Designing a minibinder for a bacterial effector binding domain

How can a small helical protein cover a surface that mixes oily side chains with charged ones? Burying nonpolar atoms is generally favorable, but charges pulled out of water need partners. That is the problem posed by this site on the effector binding domain of a bacterial transcription activator from Rhodobacterales. All structures and binding outcomes here come from computation, not experiment.

Target sequence: MTDIPALEGSMSLPRIQHFPEQPVLVRHADLSMAEIASIDSKGSAILQDVLSYLDANGIEERGAAFFRYDVVDMDGVMSMSFGAQVAEGTLGSDDIRAEILPAGRYVTLNHHGHPDELYDVTVMLMAWAEVRGLRWDVEETPAGDRFAARLEFYHNGPEDPPEQWTSEIRIRLRD

Starting binder, 70 residues: MSVEEMLDEALELIDKLKEKIEKEGEITEESDVILMKILYAIVILYKNPKDKKVQKKAKEIIEELKELLS

Modelled complex:
């Protein structure tokens, strides 16, 4: 973890990692940036509903919870997905759907600290990729930037204080 | 720390980055540490939207980094 003076938490260096296809269960929602930007946001409540579904259905073989940024328009409607990694073949419901995160190369970065810092950390990661000549798997659309896979994973326990959160950014690179 | 002081620190870090890359002939983990420190300073500068000279300078630093790392 690298100490950045103005950041209260800490962050890793960005890395390029290959990931295989990853099964997930997600709920989709269109929200504003304000509705996803805090711990007690509507987005957080949706994620908690998905996790409660997993608990209620005895789905114990699961990985990290996440926000996925599907179509990004910071001044308008964010097309979002909220979910968790699950074992292959895990069944969903009408509103919590089984999907596959695409295989490929991702830029990854770990952050330890309050999730309010993740916006700045993401801007740093985007700048790092730009100056390194890397290209995201993203398409410009009238609704915003459509990412193939841009994720924020939360690896901390559910009752950990926000200042102790362990979070991971993963953004898929263009092939 | 003032915006001007942050710019001066970023410029010093750019010089250190150039020297490191020239000496080693490649981008290393230590080079990436320096780079991330420069990029964090630039994020902070972008959050100062009322000073267009600062914003212009931050963009120039990004372009210089792109050339250096190309």
């Amino acid at each position: 973890m690298t100490d950045i003076p103005a950041l209260e938490g800490s962050m890793s260096l960005p890395r390029i990692q290959h990931f295989p296809e990853q099964p997930v269960l997600v709920r989709h929602a269109d929200l504003s940036m304000a509705e996803i930007a805090s711990i007690d946001s509507k987005g957080s409540a949706i994620l908690q509903d998905v996790l409660s579904y997993l608990d209620a259905n005895g789905i114990e073989e699961r990985g990290a919870a996440f926000f996925r940024y599907d179509v990004v328009d910071m001044d308008g409607v964010m097309s979002m997905s909220f979910g968790a990694q699950v074992a292959e073949g895990t069944l969903g419901s009408d509103d919590i759907r089984a999907e596959i995160l695409p295989a490929g190369r991702y830029v990854t970065l770990n952050h330890h600290g309050h999730p309010d810092e993740l916006y700045d950390v993401t801007v740093m990661l985007m700048a790092w990729a730009e100056v390194r000549g890397l290209r995201w798997d993203v398409e410009e659309t009238p609704a915003g930037d459509r990412f193939a896979a841009r994720l924020e994973f939360y690896h901390n326990g559910p009752e950990d204080p926000p200042e102790q959160w362990t979070s991971e950014i993963r953004i898929r690179l263009r092939d | 720390m003032s915006v001007e002081e942050m710019l001066d620190e970023a410029l010093e870090l750019i010089d250190k980055l150039k020297e490191k890359i020239e000496k080693e002939g490649e981008i290393t983990e230590e080079s990436d540490v320096i780079l991330m420190k420069i990029l964090y300073a630039i994020v902070i500068l972008y959050k100062n939207p009322k000073d267009k000279k600062v914003q212009k300078k931050a963009k120039e630093i990004i372009e210089e980094l792109k050339e250096l790392l190309s």

The binder's second helix lies against a target helix bearing Met124, Ala127 and Trp128, and also meets the target's N-terminal stretch. Its third helix sits beside target Glu130 and Val131. Each variant is compared with the parent sequence, the best design up to that point, and every edit is to the binder.

1. What happens when Y40V in helix 2 is combined with K66N in helix 3? Predicted affinity decreases sharply. Binder Tyr40 rests against target Ile4, Ala6, Leu7 and Met124 and hydrogen-bonds to the backbone of Ala6 and Leu7, whereas the short valine only grazes this area. Asn66 gives up the lysine's salt bridge to target Glu130 and scarcely reaches Val131. Lost reach is a plausible cause at either position.

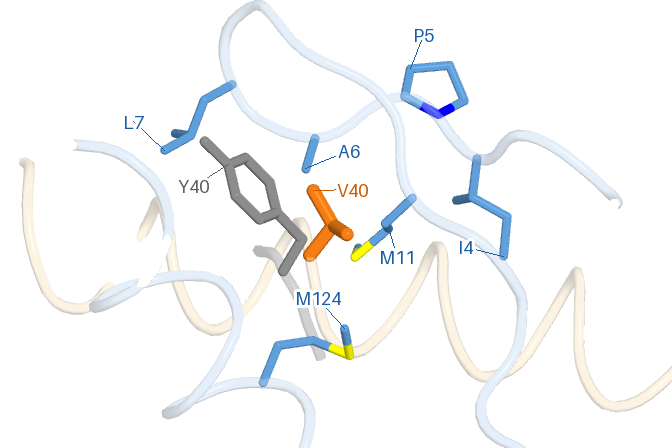
Y40V is shown near target Ala6, Leu7 and Met124, with the old side chain gray, the new one orange and target residues blue. Each close-up shows one of several predicted models, with close polar atoms joined by dashes; the description keeps to bonds found in a majority of the models.

2. How does M6L, in helix 1, fare? It is expected to help, and it enters the parent sequence. Neither methionine nor leucine here keeps in touch with the target, so contacts do not explain the gain. Leucine may suit the binder's own fold better.

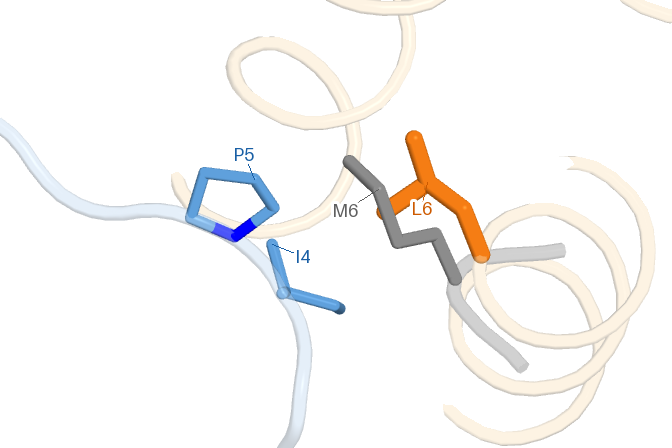
M6L is shown with target Ile4 and Pro5.

3. What about I62L and K66M, both in helix 3? The modelled interaction gets weaker. Binder Ile62 sits against target Val131, but leucine, branched differently, only brushes Val131 and Ala127. Met66 still lies along target Glu130 and Val131, yet has no charge for a salt bridge. Either change could be responsible.

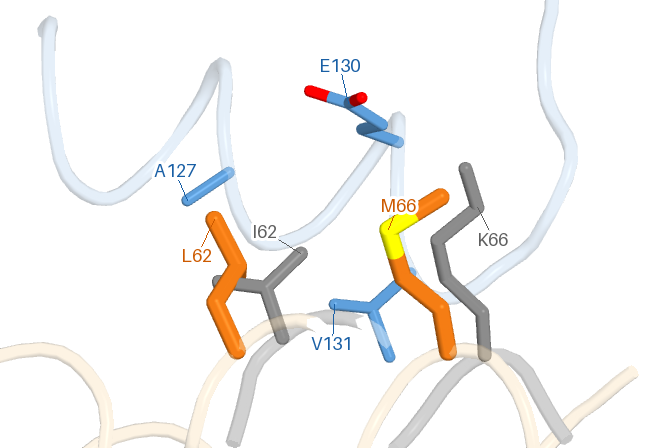
I62L and K66M are shown with target Ala127, Glu130 and Val131.

4. What does L39A do in the middle of helix 2? It is computed to be strongly unfavorable. Binder Leu39 nestles against target Ala127 and Trp128, while alanine reaches only Met124. Binder Leu35 also loses target Val131. Trimming leucine to a methyl group probably leaves this nonpolar patch poorly filled.

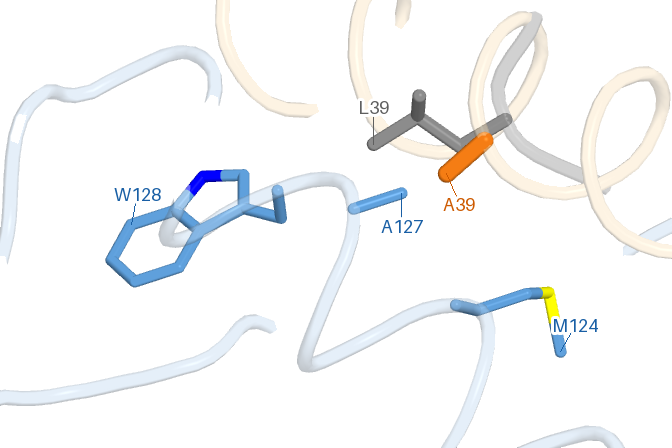
L39A is shown with target Met124, Ala127 and Trp128.

5. And if L39A comes with the loop edit I27F? Predicted affinity is about unchanged, so the parent sequence stays. Ala39 again reaches only target Met124, but Phe27 adds Val131 to the isoleucine's contact with Arg132. Binder Tyr46 also gains target Tyr119 and Val123, plus a hydrogen bond to Asp120. Comparison with variant 4 suggests that I27F offsets the smaller side chain, perhaps partly through a shifted fit.

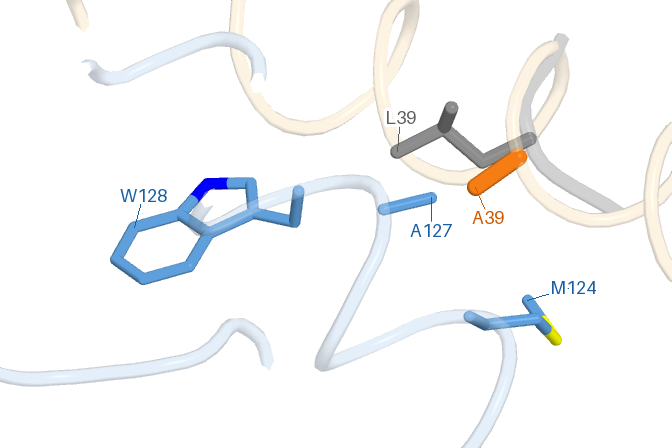
L39A is shown beside target Met124, Ala127 and Trp128 in the variant that also carries I27F.

6. How does I27H do alone? The modelled interaction hardly changes, and the edit is not kept. Histidine retains the contact with target Arg132 and adds a hydrogen bond to it. However, binder Asp32 loses its hydrogen bond to target Trp128, and binder Glu29 leaves Leu13. The gain and losses may cancel.

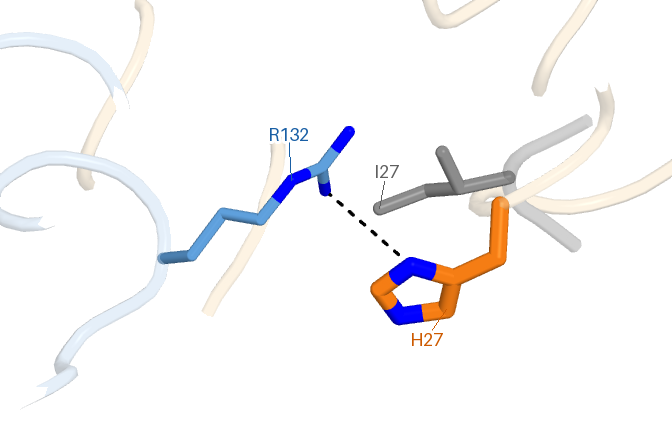
I27H is shown with target Arg132.

7. What follows from A41R and I44K in helix 2? The pair is predicted to boost binding, and both edits join the parent sequence. Neither position holds a lasting target contact before or after. Added positive charge might complement the acidic target from a distance, but that is conjecture, and neither edit can be credited separately.

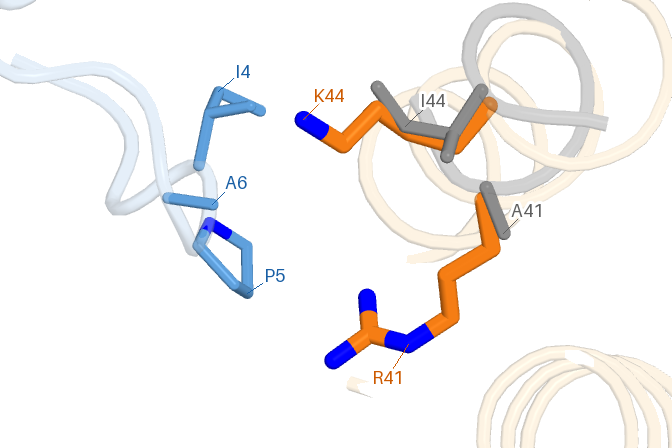
A41R and I44K are shown with target Ile4, Pro5 and Ala6.

8. What is the effect of L35F in helix 2? The modelled interaction gets much weaker. Binder Leu35 fits against target Trp128, Val131 and Arg132. Phenylalanine keeps the first two but loses Arg132, and the neighboring hydrogen bond from binder Asp32 to Trp128 disappears. A rigid ring seems to fit this spot poorly, despite being nonpolar.

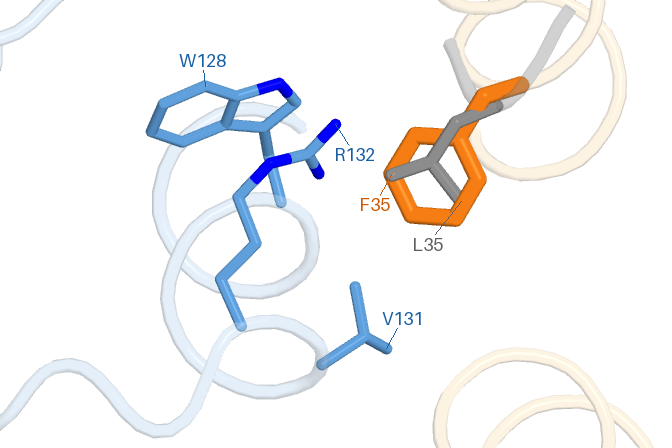
L35F is shown with target Trp128, Val131 and Arg132.

9. How do V33Y in helix 2 and K66Y in helix 3 perform? Together they are expected to hurt. Binder Val33 leans on target Leu13, whereas the larger tyrosine only skims Leu13 and Thr2. Tyr66 touches target Val131 and Gly133 but abandons Glu130, salt bridge included. Both rings may be poor matches, though their effects cannot be separated.

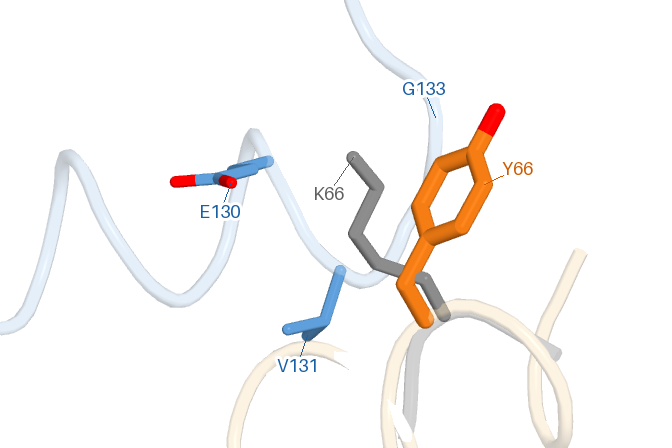
K66Y is shown with target Glu130, Val131 and Gly133.

10. What comes of E29H with R41Y, both in helix 2? Predicted affinity decreases. His29 touches target Leu13 just as glutamate does, and Tyr41, like arginine, stays clear of the target. Binder Leu35 loses target Arg132, but otherwise the contacts offer little explanation.

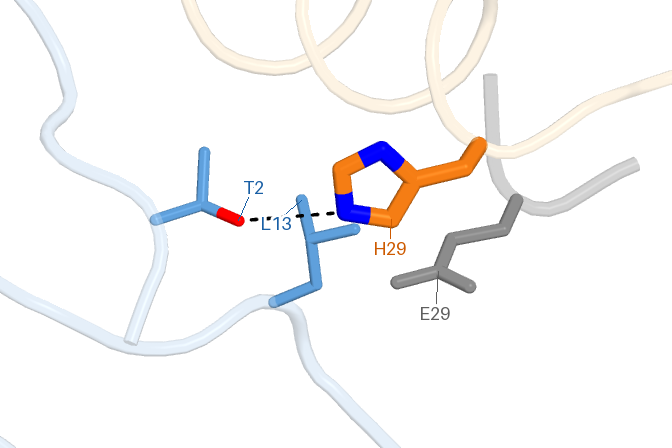
E29H is shown with target Thr2 and Leu13.

11. What if I27H is paired with E9M in helix 1? This variant is computed to be unfavorable. His27 repeats the trade seen in variant 6, and binder Leu35 also loses target Arg132. Position 9 has no regular target partner as either residue. E9M is a suspect, since I27H alone was neutral, although that was in an earlier parent sequence.

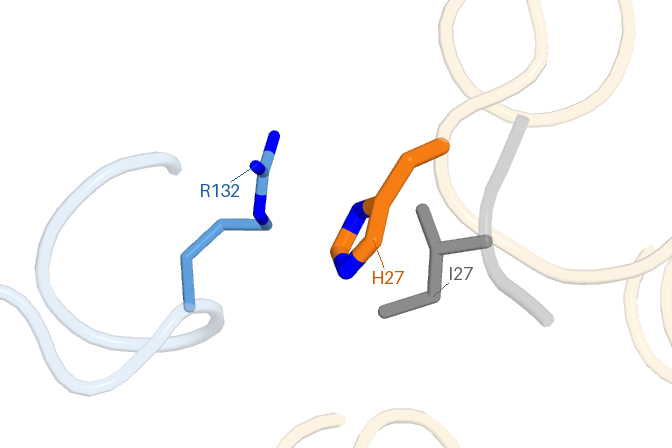
I27H is shown beside target Arg132 in the variant that also carries E9M.

12. And I27H together with L35M? The combination is predicted to diminish binding. His27 again hydrogen-bonds to target Arg132, with the same losses at binder Glu29 and Asp32. Met35 holds only target Val131, letting go of Trp128 and Arg132. Alongside variant 8, this suggests that leucine's shape matters at position 35, though L35M is not tested alone.

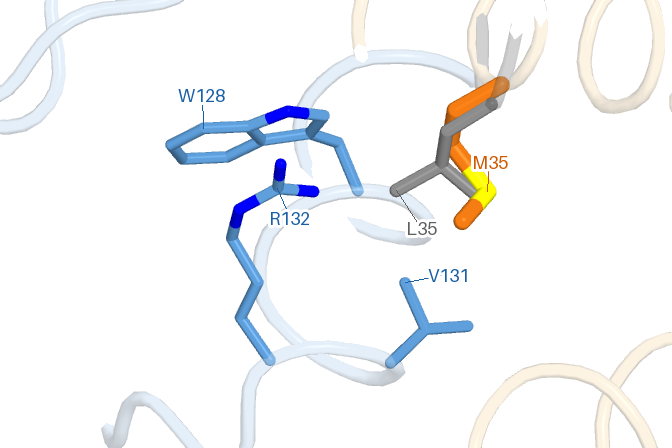
L35M is shown with target Trp128, Val131 and Arg132.

13. Where do Y40Q and the helix 3 edit L69M lead? Their computed effect is roughly neutral, and neither is kept. Gln40 retains target Met124 but loses Ala6 and Leu7, while Met69 touches Val131 as leucine does. Unless the methionine is compensating, position 40 can manage without a ring, perhaps because glutamine, unlike valine, still reaches Met124 well.

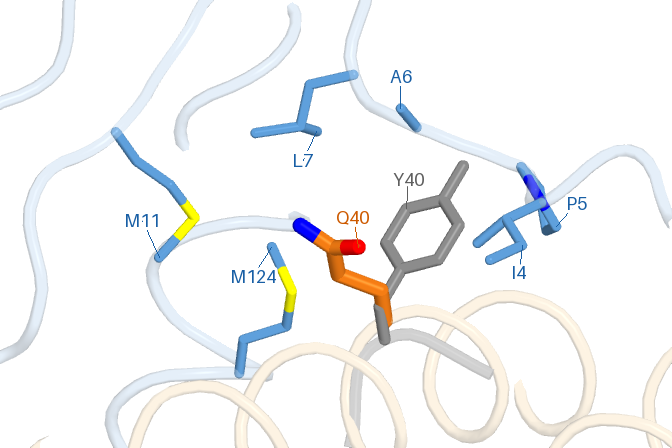
Y40Q is shown with target Ala6, Leu7 and Met124.

14. What results from R41V with L69I? Predicted affinity increases, and both edits pass into the parent sequence. Val41 remains off the interface, and Ile69 keeps leucine's contact with target Val131. Elsewhere, binder Glu29 gains a hydrogen bond to target Thr2, Met36 reaches target Ile4, and Tyr46 meets target Val123, while Leu35 loses Arg132. A subtle reseating may explain the gain, which evidently does not require a positive charge at position 41.

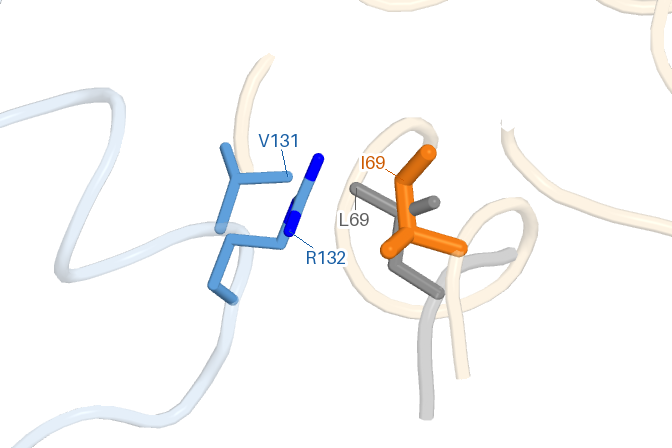
L69I is shown with target Val131 and Arg132.

15. How does Y40W fare with V43A, a helical turn away? The pair is expected to hurt. Trp40 spreads across target Ala6, Met11, Asp120, Val121 and Met124 but loses the tyrosine's hydrogen bond to the Leu7 backbone. Ala43 keeps target Val123 and trades Asp120 for Met124, while binder Leu35 loses Val131. Broader contact is no guarantee of a better fit, and either edit could be the cause.

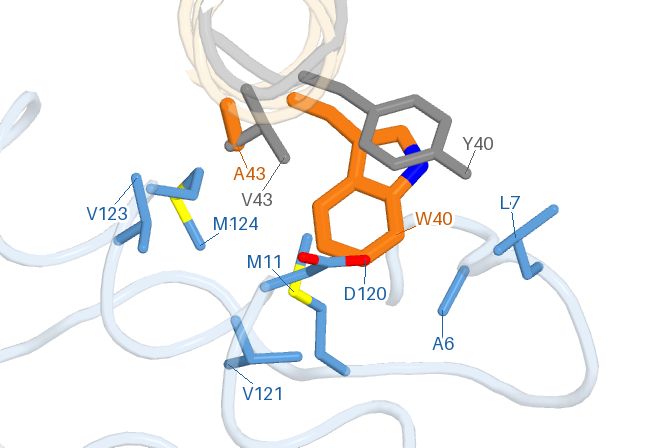
Y40W and V43A are shown with target Leu7, Met11, Asp120, Val123 and Met124.

The best design overall is variant 14, which differs from the start by M6L, A41V, I44K and L69I. Its predicted binding is far stronger, and its interface is modelled with confidence. Of the edited positions, only 69 touches the target.

Final sequence: MSVEELLDEALELIDKLKEKIEKEGEITEESDVILMKILYVIVKLYKNPKDKKVQKKAKEIIEELKELIS

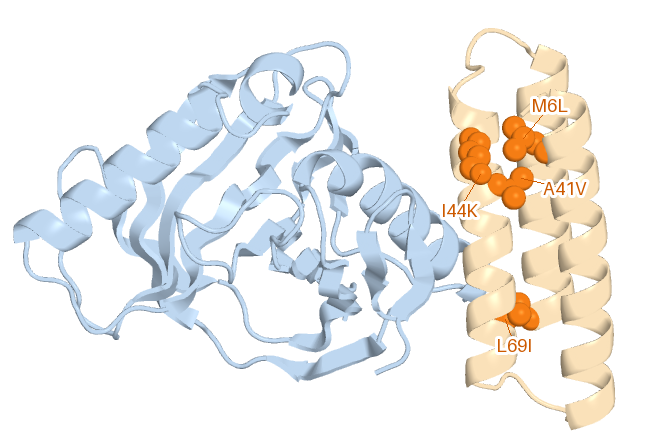
The final complex is shown with the target pale blue, the binder pale orange and side chains that differ from the start as orange spheres.

What does this target want from a binder? The predictions favor a nonpolar face on helix 2, with binder Leu35, Met36 and Leu39 around target Trp128, and Val43 against Val123. Binder Tyr40 reaches target Leu7 and Met124, although glutamine is tolerated there alongside L69M. On helix 3, the favored design covers target Val131 with the aliphatic Ile62, Leu65 and Ile69. Charges line the rim, where binder Asp32 pairs with target Arg132 and binder Lys47 with target Asp120. Lysine is the safest choice at 66: every variant replacing it is predicted to bind less well, though each carries a second edit and the final model lacks its salt bridge.

The predictions argue against a ring at 35, alanine at 39 without compensation, and shortening positions 40 and 66 together. They favor preserving this fitted core while exploring positions away from the interface, which feature in every computed gain.